A binder for this bacterial toxin faces a mixed surface. Nonpolar side chains lie among acidic and basic ones across the target's helices and a neighbouring strand, so covering the oily patches means also accommodating polar groups that would otherwise be bathed in water.

The target, which may be one domain of the toxin: MRELRLSRRAENDLSDIADYTIAEFGIEQTRTYRDQFKACFASLLDNPNLGRSADELAPGLRRIRQQAHVVFYLPSENAVLIVRVLHHGVDFERHL

The starting design, a three-helix minibinder of 64 residues: MLTEEEVLELAERFFNTSQGREVAAAAFLYLLLRALADSGSESAREYYERYRRRFERLVRRAAQ

This is the structural model for those sequences.
Amino acid sequence: MRELRLSRRAENDLSDIADYTIAEFGIEQTRTYRDQFKACFASLLDNPNLGRSADELAPGLRRIRQQAHVVFYLPSENAVLIVRVLHHGVDFERHL
Amino acid sequence: MLTEEEVLELAERFFNTSQGREVAAAAFLYLLLRALADSGSESAREYYERYRRRFERLVRRAAQ
């Protein structure tokens, strides 16, 4: 199985999502979001081609939609680096 | 080892303290990464141990 790697910025993105979700929707929604991100990341480790190309934003970058967010990642032979997890409404060029 | 429910209950209990947002964020990442490690991702195990220790430290601090 490929290695999962998280950039520092992706760790912060996920922390911000947790903070917002607990504050706005409570613990049960946070559990649901955790399960959805788990499934998403596991799918990328199994098949990194599930997303689509985001080469227009950075060479080799890929993206996959996860509910309200887009997961940006860089696949390699042995790893998937999660680069950012951004709300779908943000300007990706300003945040990448 | 704390159960998922116990972790989430602690996060909710301390949410309104000065440490509450950090506790909640650590709980989320710990449980996410633990679930990935349990499903076979060995690299996730290193990450979840870091967030487990952070969660436990933040809870102790918040309880004071």
């Amino acid at each position: 199985m490929r290695e999962l790697r998280l950039s520092r910025r992706a760790e912060n993105d996920l922390s911000d999502i947790a903070d917002y979700t607990i504050a706005e929707f409570g613990i049960e929604q946070t559990r649901t979001y955790r399960d959805q991100f788990k499934a998403c990341f596991a799918s990328l480790l199994d098949n990194p081609n599930l997303g689509r190309s985001a080469d227009e934003l950075a060479p080799g970058l890929r993206r996959i939609r996860q509910q309200a967010h887009v997961v940006f990642y860089l696949p390699s032979e042995n790893a998937v680096l999660i680069v950012r997890v951004l709300h779908h409404g943000v300007d990706f060029e300003r945040h990448l | 080892m704390l159960t998922e429910e116990e972790v989430l209950e602690l996060a909710e209990r301390f949410f309104n303290t000065s440490q509450g947002r950090e506790v909640a964020a650590a709980a989320f990442l710990y449980l996410l990464l633990r679930a990935l490690a349990d499903s076979g991702s060995e690299s996730a195990r290193e990450y979840y141990e870091r967030y487990r220790r952070r969660f436990e430290r933040l809870v102790r601090r918040a309880a004071q």

All structures and outcomes here are computed predictions, with no experimental measurement behind them. Each trial alters the best design so far, called the current lead.

## Trial 1: A25Q

A25, in the binder's second helix, rests against target S15. The binder with A25Q is predicted to outbind the starting design and becomes the current lead. Glutamine keeps the S15 contact, while binder A24 leaves target I22. These contacts do not explain the gain.

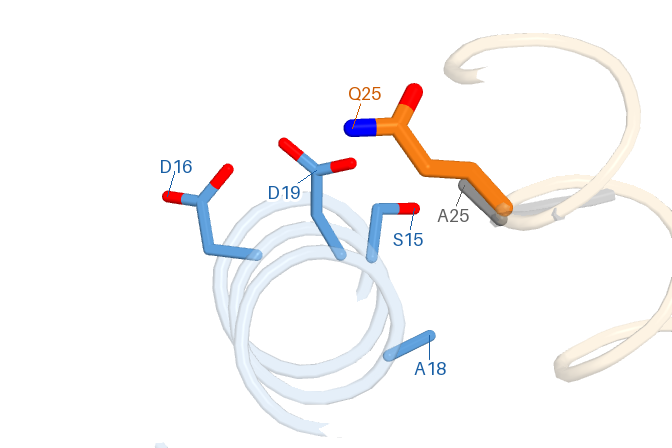
A25Q, with the old side chain in gray, the new one in orange, and target S15, D16, A18 and D19 in blue. Only one of the repeated predictions is pictured each time, with dashes for its possible hydrogen bonds; some don't hold up in repeat predictions, and the text doesn't count them.

## Trial 2: A11L+F15Y+Q25K+F28D

Binder A11 grazes target I27, loop residue F15 meets I22, and Q25 meets S15. F28, in the second helix, nestles among target L14, A18, T30, Y33 and R34. In this variant, modelled binding is far weaker than in the current lead, which stands. No reliable bound arrangement emerges. Burying a carboxylate in place of the F28 ring is a plausible cause, though the other substitutions may contribute.

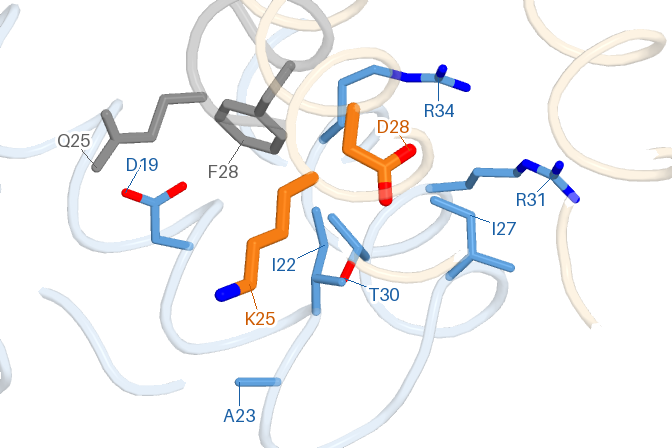
F28D and Q25K, with target residues including D19, I22, T30 and R34.

## Trial 3: R21F+F28D+L32M+S41M

Alongside F28, this trial replaces binder R21, which lies against target D19; L32, against R34, F37 and K38; and loop residue S41, which skims M1, L4 and L45. If these substitutions go ahead, the current lead is expected to remain by far the better binder, so they are dropped. The variant finds no dependable placement. Suspicion again falls on F28D, but its effect is not isolated.

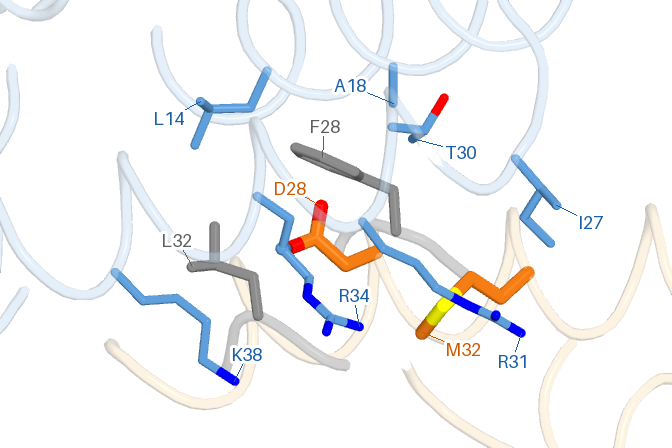
F28D and L32M, with target residues including L14, A18, R34 and K38.

## Trial 4: S39E

S39, late in the binder's second helix, lightly touches target M1 and K38. The predicted verdict on S39E is detrimental, and serine stays. Glutamate forms a salt bridge with K38, and binder R21 gains one with D19, but binder E4 and F28 lose packing against R34 and Y33, respectively. The ion pairs may not repay that loss.

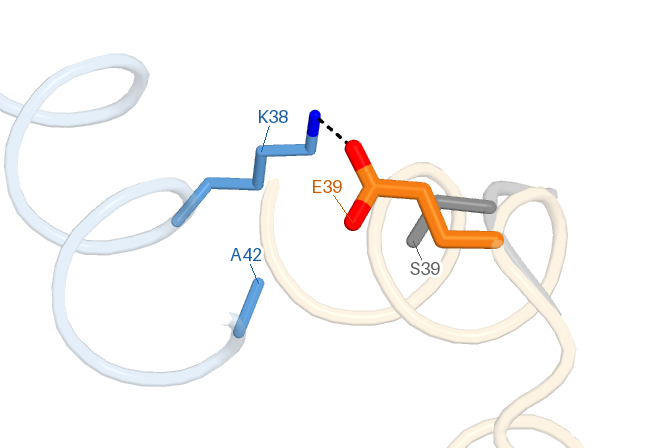
S39E beside target K38 and A42.

## Trial 5: L33F

L33, in the binder's second helix, only just reaches L4 and L6 on the target's strand. The binder with L33F is predicted to outbind the current lead by a wide margin and replaces it. The ring settles against L6, probably filling space that leucine leaves open. Elsewhere, binder R21 pairs with target D19 and Y47 meets E11, while L31 leaves R34.

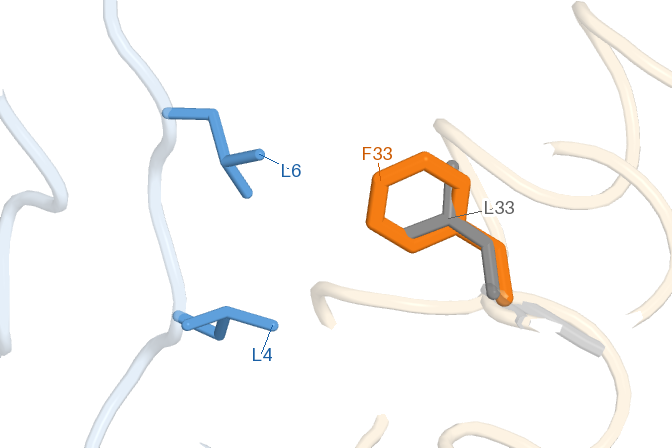
L33F beside target L4 and L6.

## Trial 6: L29H

Binder L29, midway along the second helix, makes a nonpolar contact with target L14. In the L29H variant, computed binding is weaker than in the current lead, which is kept. Histidine touches target E11 and L14 and forms hydrogen bonds to the E11 backbone and S15. In this setting, those bonds may not cover the cost of stripping water from a polar ring.

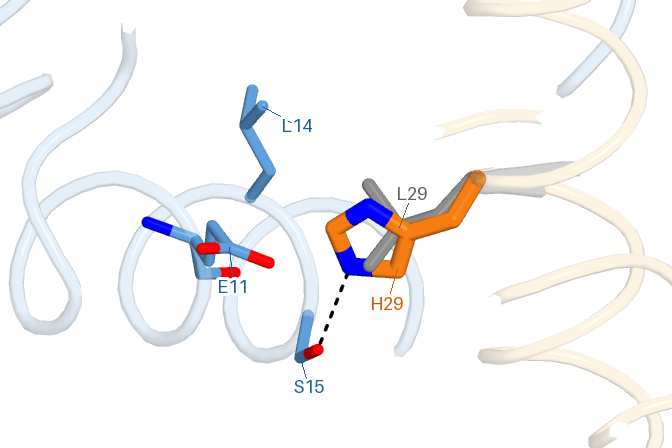
L29H beside target E11, L14 and S15.

## Trial 7: L36Q

L36, in the binder's second helix, sits against target K38, F41 and A42. If L36Q goes ahead, the current lead is expected to be much the better binder, so leucine stays. Glutamine trades that packing for a hydrogen bond to the K38 backbone. Despite some gains elsewhere, binder F28 also loses target L14 and Y33. An amide seems a poor replacement for nonpolar contact here.

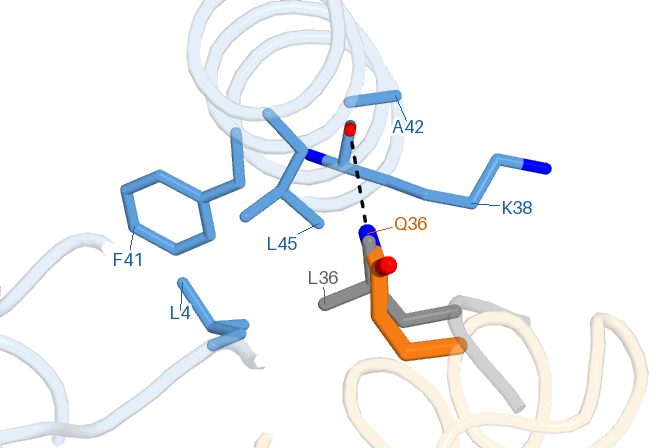
L36Q among target L4, K38, F41, A42 and L45.

## Trial 8: R21K

Binder R21, early in the second helix, forms a salt bridge with target D19. The computed verdict on R21K is inconsequential, and the current lead is unchanged. Lysine still touches D19 but loses the bridge, suggesting that this ion pair adds little.

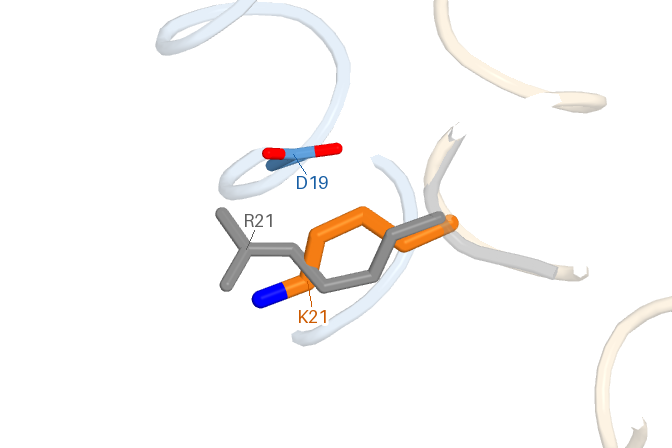
R21K beside target D19.

## Trial 9: E4D

E4, in the binder's first helix, leans on target R31 and forms salt bridges with R31 and R34. The binder with E4D is predicted to match the current lead and is not adopted. The shorter acid retains only the R34 bridge. New contacts, including binder L8 with target R31 and F15 with A23, may compensate.

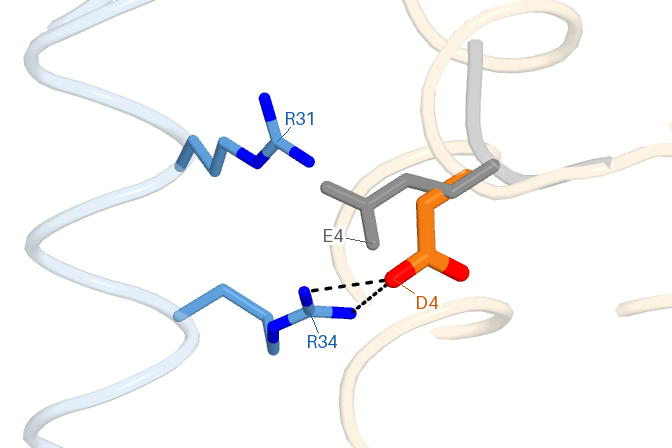
E4D beside target R31 and R34.

## Trial 10: L36F

Phenylalanine replaces the binder leucine that adjoins target K38, F41 and A42. In the L36F variant, modelled binding is far weaker than in the current lead, so leucine remains. The ring keeps those neighbours and adds target L4 and L45, yet binder F28 loses Y33 and binder E4 approaches the like-charged D35. The extra bulk may disturb the fit elsewhere, outweighing the broader local contact.

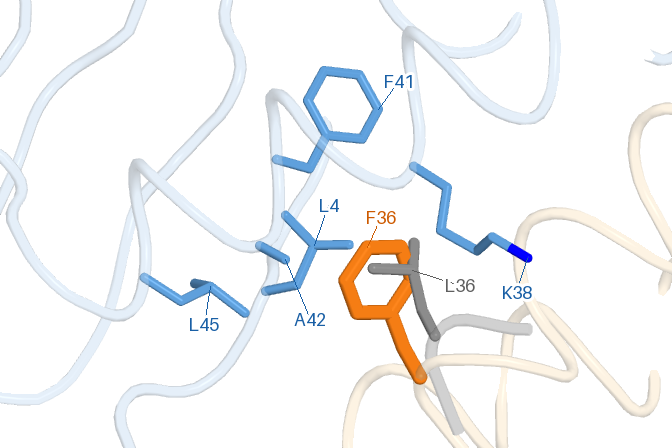
L36F among target L4, K38, F41, A42 and L45.

## Trial 11: E12R+F15Q+L29H+S41V

Binder E12, in the first helix, touches target I27; F15 touches I22; L29 touches L14; and S41 brushes M1, L4 and L45. With these substitutions in place, the current lead is expected to be outperformed, and all are carried forward.

R12 keeps I27 and adds a salt bridge to target E28, V41 rests on L45, and Q15 only skims I22 and I27. H29 again bonds to the E11 backbone and S15. Binder L31 regains target R34, while L36 loses F41. Since L29H alone is unfavorable, its companions probably offset it or change its setting, but none can be individually credited.

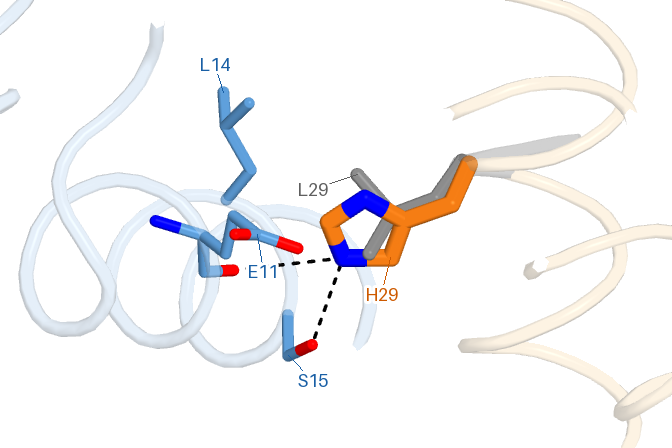
L29H, from the combined variant, with target E11, L14 and S15.

## Trial 12: E4D+Q15K+H29F+V41I

Binder E4 pairs with target R31 and R34, Q15 grazes I22 and I27, H29 bonds to E11 and S15, and V41 meets L45. The predicted verdict on this set is strongly detrimental, and it is discarded. F29 packs without histidine's hydrogen bonds, D4 bridges only to R34, K15 reaches A23, and I41 adds M1 and A42. Binder R12 loses target I27 and E28, and Q25 loses a hydrogen bond to D19. The lost polar pairings may outweigh the gains, though the blame cannot be apportioned.

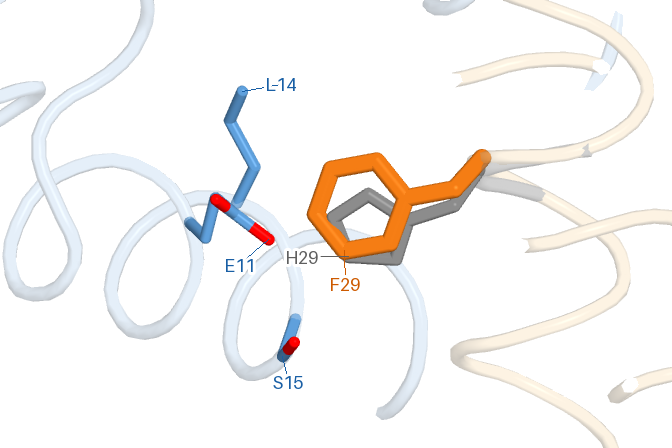
H29F beside target E11, L14 and S15.

## Trial 13: E9R

E9, in the binder's first helix, has no persistent contact with the target. The binder with E9R is predicted to match the current lead, which stands. Arginine finds no lasting partner either, which probably explains why the charge reversal is tolerated.

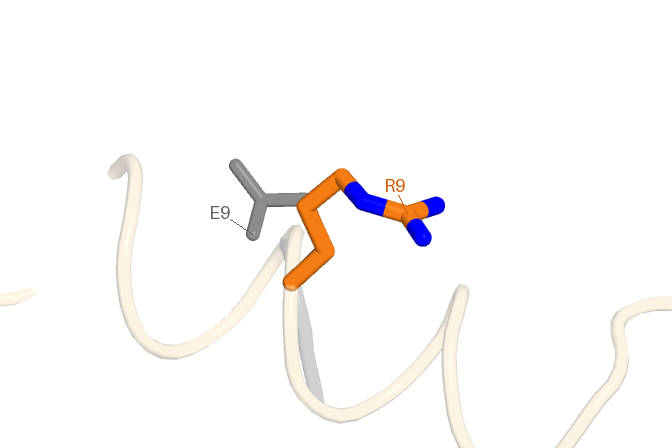
E9R, with no target residue near enough to draw.

## Trial 14: R21K

Binder R21 still forms its salt bridge with target D19 in the current lead. In the R21K variant, computed binding is about as strong as before, and arginine is retained. Lysine again keeps the contact without the bridge, so the pairing appears dispensable in both backgrounds.

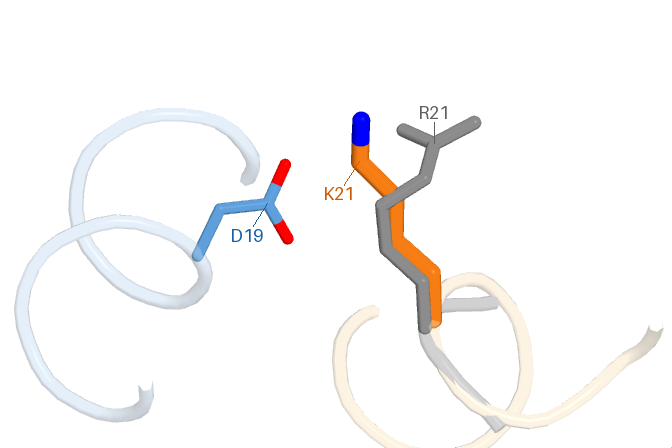
R21K with target D19.

## Trial 15: L32Q

L32, in the binder's second helix, fits against target R34, F37 and K38. If L32Q goes ahead, the current lead is expected to bind far better than the variant, so leucine stays. The binder shifts: Q32 now touches target L14 and hydrogen-bonds to S15, while binder R21 and Q25 lose contacts with D19. The amide probably does not suit a site formed by an aromatic ring and the hydrocarbon stems of basic side chains.

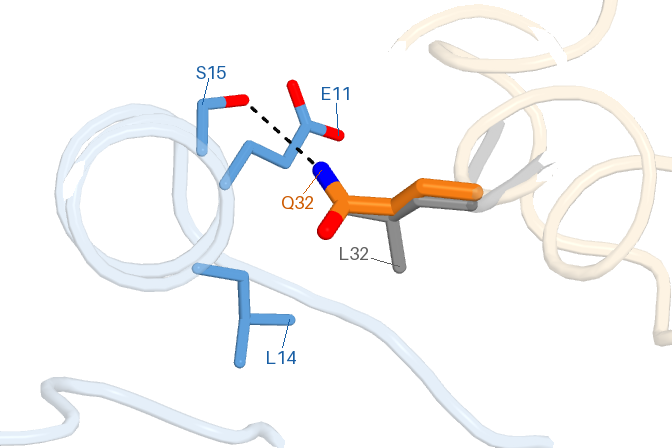
L32Q with target E11, L14 and S15, the old binder superimposed on the new pose.

## Trial 16: E4R+L31P+F33L+S39D

Binder E4 pairs with target R31 and R34, L31 lies against R34, F33 covers L6, and S39 brushes K38. The computed verdict on this combination is strongly detrimental, and the current lead stands. No credible complex emerges. Proline may break the second helix, R4 may repel the target's arginines, and F33L undoes an earlier gain, but their separate effects are unknown.

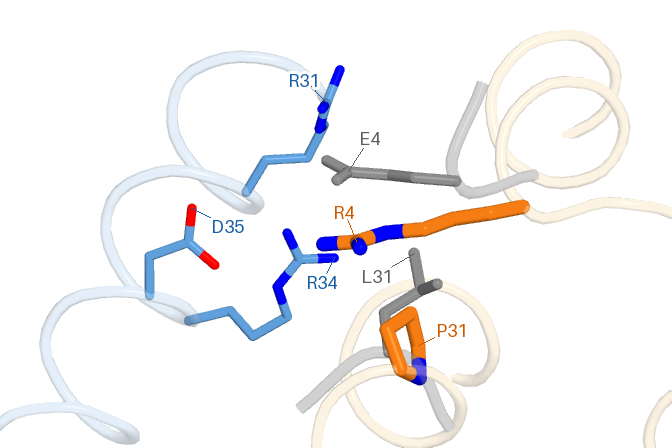
E4R and L31P with target R31, R34 and D35.

## What the target asks of a binder

The best design carries E12R+F15Q+A25Q+L29H+L33F+S41V. Its interface is modelled with confidence, and it is predicted to bind far better than the starting design.

Its sequence: MLTEEEVLELARRFQNTSQGREVAQAAFHYLLFRALADSGVESAREYYERYRRRFERLVRRAAQ

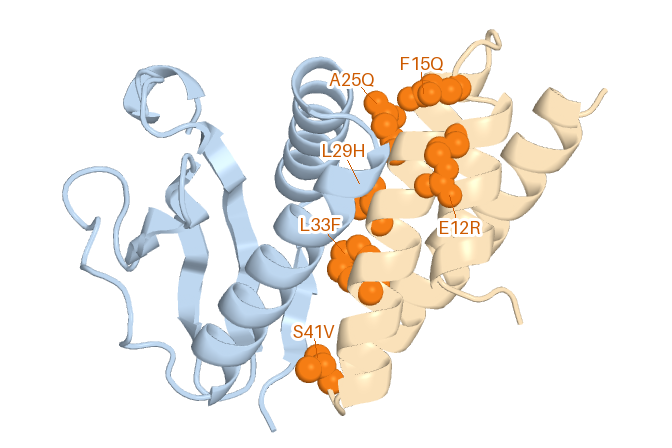
The final complex, with the target in pale blue, the binder in pale orange, and side chains that differ from the start as orange spheres.

The predictions favor a closely fitted nonpolar face on the binder's second helix. The clearest evidence supports phenylalanine at 33 against target L6, leucine at 32 against R34, F37 and K38, and leucine at 36 beside K38. F28 spreads its ring across target L14, A18, T30, Y33 and R34, though it is never tested alone. Glutamine is preferred to alanine at 25, where it ultimately hydrogen-bonds to target D19.

Around this face, binder R12, Q15, H29 and V41 are favored as a group, and either acid serves at 4, opposite the target's arginines. On the third helix, S43 and Y47 bond to the backbone of the target's strand, and R50 and Y51 engage target E11, but these positions are untested. Position 21 accepts lysine, and position 9 tolerates a charge reversal.

The predictions disfavor glutamine at 32 or 36, an enlarged side chain such as phenylalanine at 36, glutamate at 39, and histidine at 29 on its own. Aspartate at 28 and proline within the second helix are probably best avoided too. On this surface, a new hydrogen bond or salt bridge seems a poor bargain when it disturbs the central nonpolar packing.